# Designing a minibinder against a HigA family antidote protein

The target is the addiction module antidote protein, HigA family, from Pseudidiomarina.

Target sequence: MTKQFKPTIKRRIRHPGEIFKQQFIVRYNLKIQDAANKLHINRVQLSRFLNGHDAVTVTLARKLEVATNVSAEYWLNRQARFNLHEAQRQQHEVQAESLFG

Starting binder sequence: SLRERRRLQRELDRAGKALAAAPPGSAEQRGALRRIMELLRRLKAISEELGLEEAAYQLSEAQAAARKFKRTGKKKDLDQVLFLVFNYVDASNQ

Predicted structure:
């Protein structure tokens, strides 16, 4: 049986850098260097963020808020959700015991 | 249904564009915001019915932002609403 149809219902969580790329860089046709200048970060740092290689730090989240009016809390929460989803996808196990058992 | 979800998503996109274009404090702005809030409610209900947990979470974020903008009227809160609405619509089209 050949693959015919894949349900479009998915549980994907985008890296915050991908969200920023799509909603600001691509949406407004921004140049990477101009965005890096406005964020006061170098182009390499921005490129790594856009490609999902670097996590959102508190400092970056605050810079993103100034530049976009999208709250720093949003960016940090999105990073946390991405990190947890990646750990689950990669089946990372943790060892811990109940404090009460 | 998935067909109703796509229809409501297109309506949400149009309402977001209307909100973005509306003059601050105008009847157009209040009307677009009212429409967005109703669409977010309906889409969240559909997303929960379909088990789309991330979509429901995104819609909840947009609902909270819309309520905050309604209360404050601040431009930064409007910008948050618009971002969350368009981010949701664009993600759903992929």
């Amino acid at each position: 049986m050949t693959k015919q149809f894949k349900p479009t219902i998915k549980r994907r969580i985008r890296h915050p850098g991908e969200i920023f790329k799509q909603q600001f860089i691509v949406r407004y046709n921004l140049k990477i260097q101009d965005a890096a200048n406005k964020l006061h970060i170098n182009r390499v740092q921005l490129s790594r963020f856009l490609n999902g290689h670097d996590a959102v730090t508190v400092t970056l989240a605050r810079k993103l808020e100034v530049a976009t009016n999208v709250s720093a809390e949003y960016w940090l929460n999105r990073q946390a959700r991405f990190n947890l989803h990646e750990a689950q996808r990669q089946q990372h196990e943790v060892q811990a015991e109940s404090l009460f058992g | 249904s998935l067909r109703e979800r796509r229809r409501l998503q297109r309506e949400l996109d149009r309402a977001g564009k209307a909100l973005a274009a509306a003059p601050p404090g105008s009847a157009e702005q209040r009307g677009a915001l009212r429409r967005i809030m109703e669409l977010l409610r309906r889409l969240k209900a559909i997303s929960e019915e379909l088990g789309l947990e991330e979509a429901a979470y995104q819609l909840s974020e947009a609902q909270a932002a819309a309520r905050k903008f309604k209360r404050t009227g601040k431009k930064k809160d409007l910008d948050q609403v618009l971002f969350l609405v368009f981010n949701y619509v664009d993600a759903s089209n992929q």

All structures and outcomes here come from computational predictions of the interface, not from measurement.

Round 1. The swap F83->E ranks far lower than the starting design, our first template. On binder helix 4, F83 nestles among the target's I19, Q23, F24, V70, Y74 and W75. The glutamate variant cannot be placed reliably on the target, so its contacts are unknown. The likely problem is the cost of burying a charge in a mostly hydrophobic pocket.

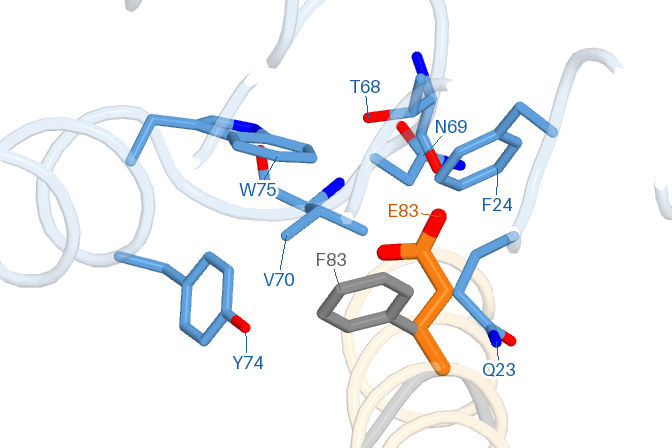
F83->E overlaid on the earlier design's pose, with the old side chain gray, the new one orange, and target residues including F24, V70, Y74 and W75 blue. Dashes in these pictures mark polar contacts in a single prediction; some don't hold up in repeat predictions, and the text doesn't count them.

Round 2. Q94->L is predicted to be neutral. The binder's last residue only grazes target Q22, whether it is glutamine or leucine, so added hydrophobic surface probably has little to cover. Binder L52 loses its contact with target I9 at no evident cost, and the template is unchanged.

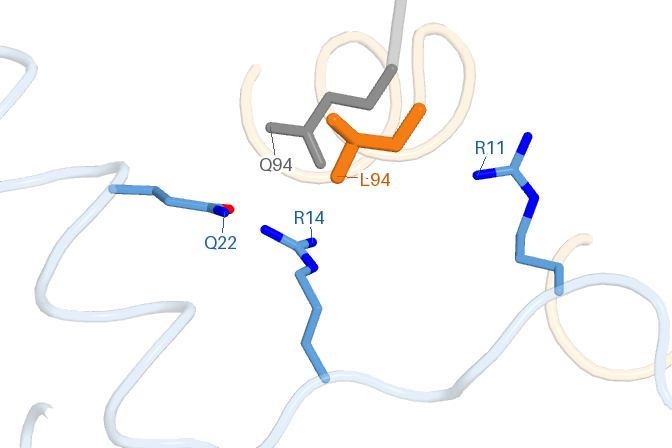
Q94->L, shown with target R11, R14 and Q22.

Round 3. With Y57->M, on binder helix 3, the design ranks about level with the template. Methionine lies against target R81 as tyrosine does, suggesting that this contact does not require a ring. Binder L52 parts from target I9 and binder E54 loses its salt bridge to target R78. Y57 stays.

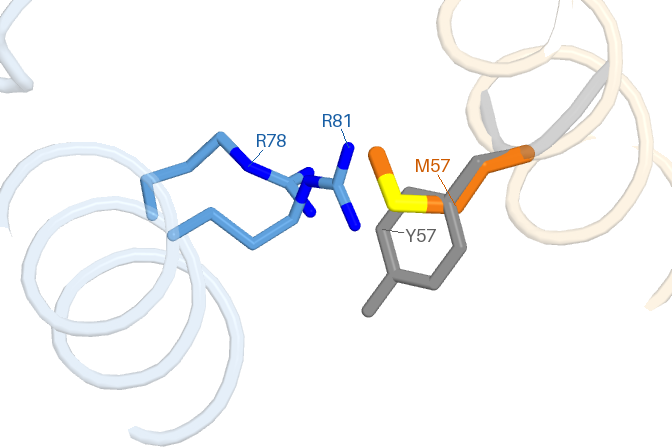
Y57->M beside target R78 and R81.

Round 4. Q9->E is predicted to strengthen binding. The glutamine, on binder helix 1, has no stable partner on the target, whereas glutamate forms a salt bridge with target R11. That arginine also gains hydrogen bonds from binder Q58 and the backbone of binder Y88, while binder L52 meets target K10. A complementary charge seems to help settle R11 against the binder, outweighing a lost hydrogen bond between binder N87 and target Y74. This variant becomes the template.

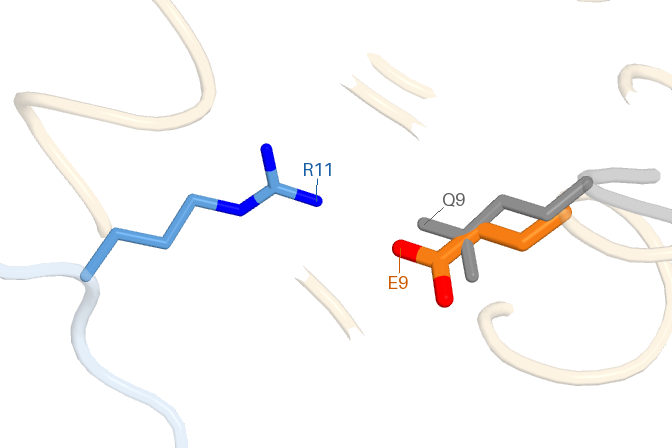
Q9->E with target R11.

Round 5. After Q58->Y, the modelled interface deteriorates sharply. On binder helix 3, Q58 hydrogen-bonds to target R11; tyrosine instead lies against target R78 and hydrogen-bonds to it. Binder L52 and Q80 lose their respective contacts with target K10 and V70, although binder N87 regains its bond to target Y74. The ring may be too bulky here, disturbing the fit despite making contacts of its own. Q58 is retained.

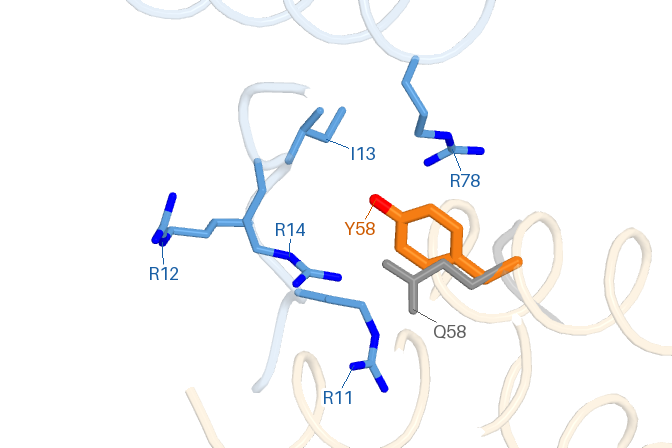
Q58->Y among target R11, R12, I13, R14 and R78.

Round 6. E54->Q is predicted to weaken binding greatly. From binder helix 3, E54 forms salt bridges with target R78 and R81 and rests against R11 and I13. Glutamine keeps the I13 contact and a hydrogen bond to R81, but cannot form either bridge. The bridge from binder E61 to target R78 disappears too. Because the two side chains are nearly the same size, charge is the probable explanation. The template keeps E54.

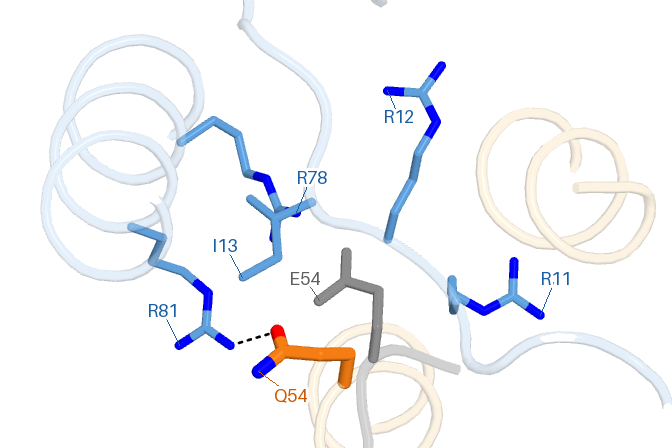
E54->Q with target R11, I13, R78 and R81.

Round 7. A55->K ranks lower than the template. This alanine on binder helix 3 just brushes target R11, and lysine finds no lasting contact. The salt bridge from binder E9 to R11 is lost, as is the contact of binder L2 with target I9. A long, positive side chain plausibly repels or crowds the arginine, and the swap is dropped.

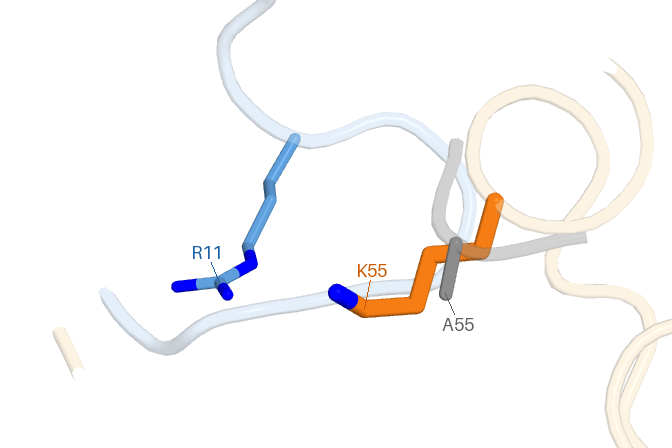
A55->K near target R11.

Round 8. The swap A91->L is predicted to be deleterious. On binder helix 4, alanine touches target R11, and leucine reaches R14 as well. However, binder Q58 loses its hydrogen bond to R11 and binder L52 leaves target K10. The extra bulk may displace this target loop, which would explain why reaching further does not pay. A91 remains.

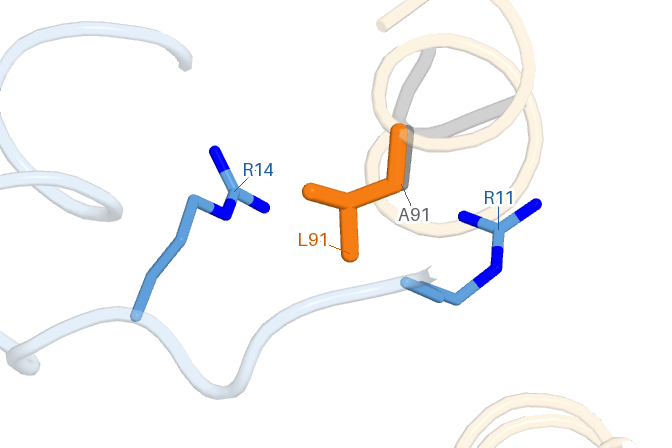
A91->L alongside target R11 and R14.

Round 9. L50->M leaves the ranking essentially unchanged. Leucine, on binder helix 2, makes only glancing contact with target I9, and methionine makes none that persists. Little seems to be at stake in this exchange, and the template keeps leucine.

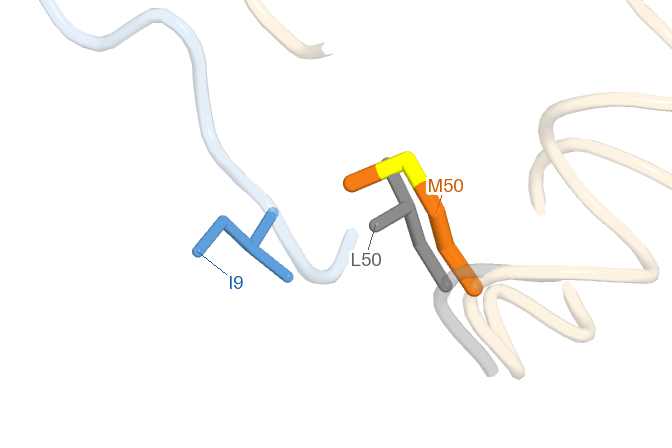
L50->M with target I9.

Round 10. With E61->W, the modelled interface improves. Glutamate on binder helix 3 contacts target Y74 and forms a salt bridge with R78. Tryptophan gives up the bridge but spreads across target E73, Y74 and N77. Binder Y57 now touches and hydrogen-bonds to N77, and binder N87 regains its bond to Y74. Some packing against target I9, K10 and R11 is lost. The broad indole ring apparently gains more from covering this helical surface than the charge did, perhaps because binder E54 still pairs with R78. W61 joins E9 in the template.

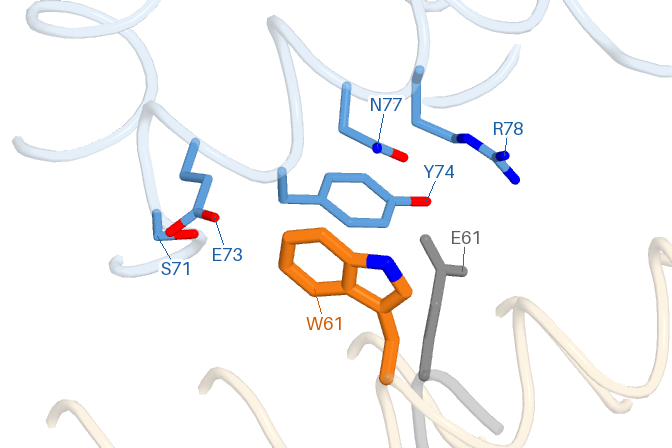
E61->W with target S71, E73, Y74, N77 and R78.

Round 11. S92->A makes no appreciable difference to predicted binding. Serine on binder helix 4 skims target R11, and alanine has no consistent contact. The hydroxyl appears dispensable, but removing it brings no advantage, so S92 stays.

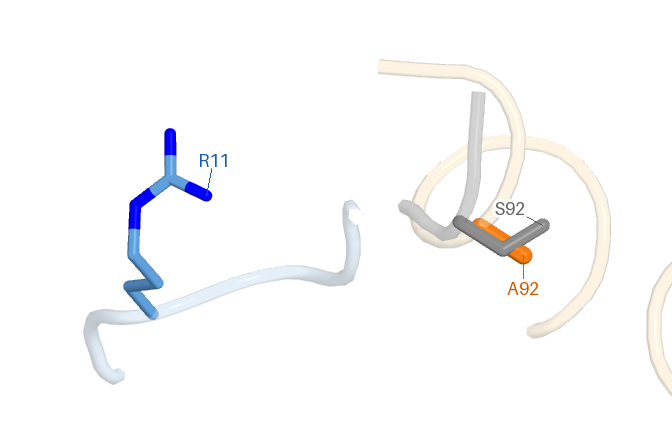
S92->A near target R11.

Round 12. L52->D is predicted to be beneficial. Leucine, in the loop before binder helix 3, is only loosely in touch with target I9 and K10 in this template. Aspartate sits against K10 and hydrogen-bonds to the backbone of target R11. Binder R5 gains a hydrogen bond to the backbone of target I9, and binder E54 and A55 close against R11. A short acidic side chain probably suits this basic loop, since it can accept a backbone hydrogen bond while complementing the surrounding charge. D52 is carried forward with E9 and W61.

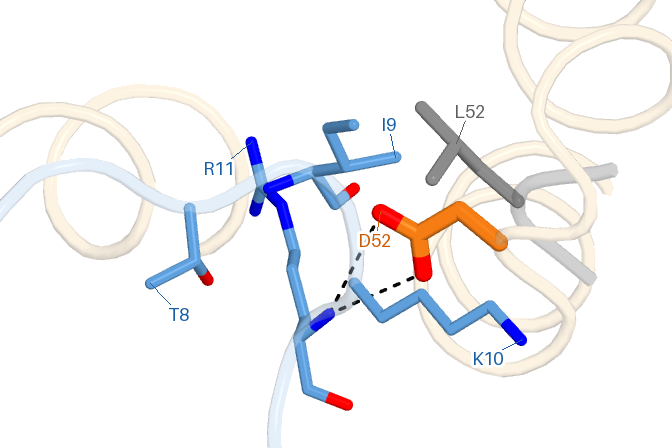
L52->D beside target T8, I9, K10 and R11.

Round 13. F86->Y ranks alongside the template. Either ring, projecting from binder helix 4, leans on target R27. The added hydroxyl finds no new partner, which may explain the tie, and F86 is kept.

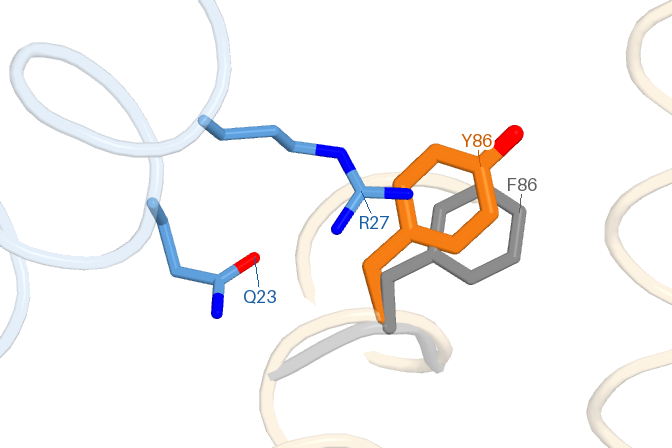
F86->Y with target Q23 and R27.

Round 14. For N87->Y, the predicted effect is neutral. Asparagine on binder helix 4 hydrogen-bonds to target R14 and Y74 and touches Q23. Tyrosine loses those bonds but lies against target I19 and Q23, while the backbone of binder S92 picks up a bond to R14. The gains and losses seem to cancel, and the swap is not adopted.

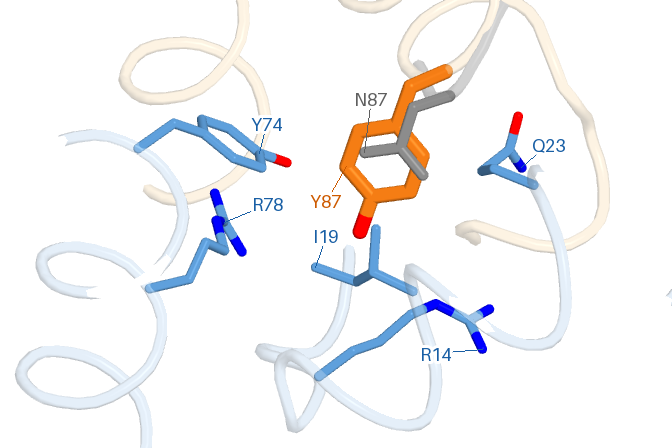
N87->Y among target R14, I19, Q23, Y74 and R78.

Round 15. F83->M ranks about the same as the template. Methionine preserves the contacts with target Q23, F24, V70 and Y74, though not I19 or W75. Hydrogen bonds from binder Y57 to target N77 and from binder N87 to target Y74 also lapse. Taken with round 1, this suggests that the pocket needs a sizeable nonpolar side chain, which need not be aromatic. F83 stays.

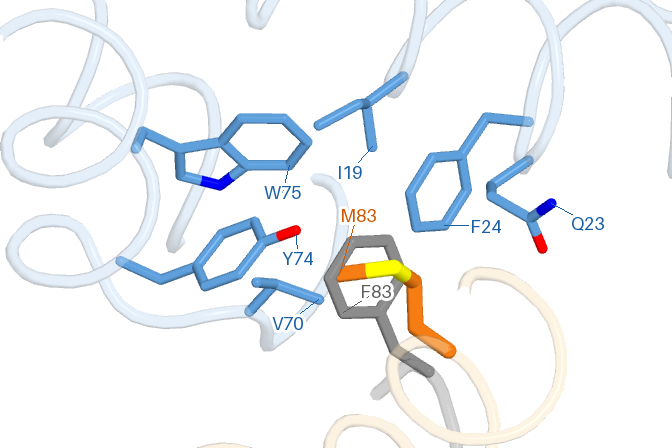
F83->M with target I19, Q23, F24, V70, Y74 and W75.

Round 16. With A91->K, the modelled interface holds steady. Alanine now only grazes target R11 and R14, and lysine settles on neither. Binder N93 gains packing and a hydrogen bond with R14, while binder N87 loses its bond to target Y74. Size alone therefore cannot explain round 8: flexible lysine may avoid the loop that leucine presses into, although the template has also changed since then. A91 is retained.

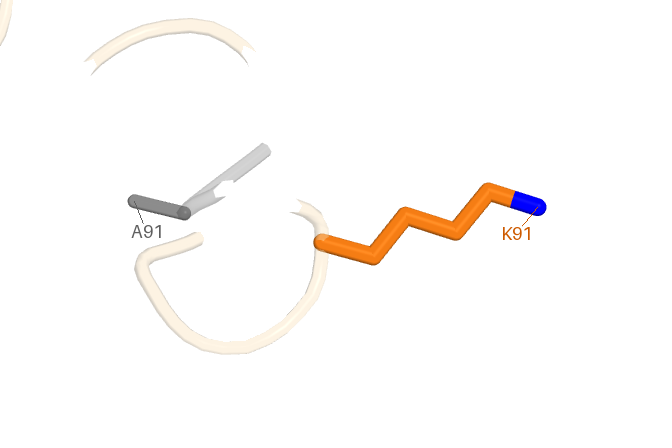
A91->K, with the old binder overlaid on the new pose and no target residue near enough to draw.

Round 17. E53->D is predicted to leave binding much as it is. Both side chains, on binder helix 3, make only marginal contact with target R81. Shortening a peripheral residue while keeping its charge appears to matter little, and E53 stays.

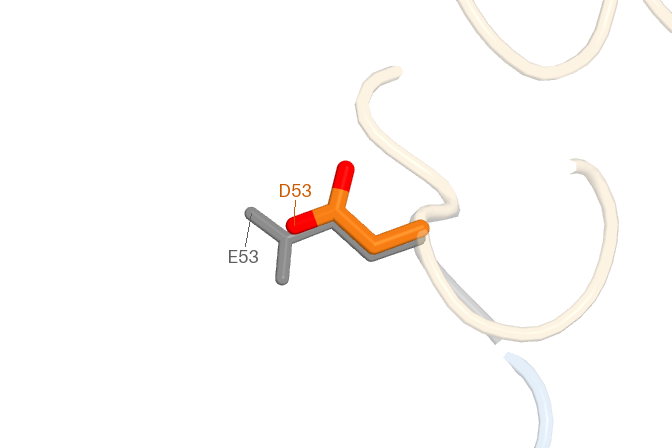
E53->D, with no target residue close enough to show.

The best design is the template from round 12, carrying Q9->E/L52->D/E61->W. It ranks far higher than the starting design, and its interface is predicted with confidence.

Final binder sequence: SLRERRRLERELDRAGKALAAAPPGSAEQRGALRRIMELLRRLKAISEELGDEEAAYQLSWAQAAARKFKRTGKKKDLDQVLFLVFNYVDASNQ

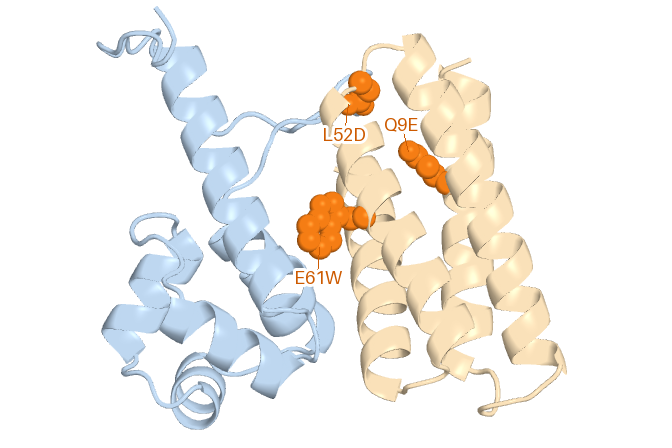
The whole final complex, with the target pale blue, the binder pale orange, and the side chains of Q9->E/L52->D/E61->W as orange spheres.

Against this target, the predictions favor a hydrophobic anchor combined with well-placed acidic residues. Binder position 83 needs a sizeable nonpolar side chain, phenylalanine or methionine, for the pocket around target F24, V70 and Y74. At binder position 61, tryptophan is preferred to glutamate for covering target E73, Y74 and N77. Acidic residues are favored where they have specific partners: binder E54 with target R78 and R81, binder E9 with the side chain of target R11, and binder D52 with its backbone. Binder positions 57, 86 and 87 also contact the target but tolerate the alternatives tried.

The predictions argue against burying a charge at binder position 83, neutralizing 54, or placing lysine at 55 beside target R11. They also disfavor tyrosine at 58 and leucine at 91, where new contacts come at the expense of existing ones with the target's basic loop.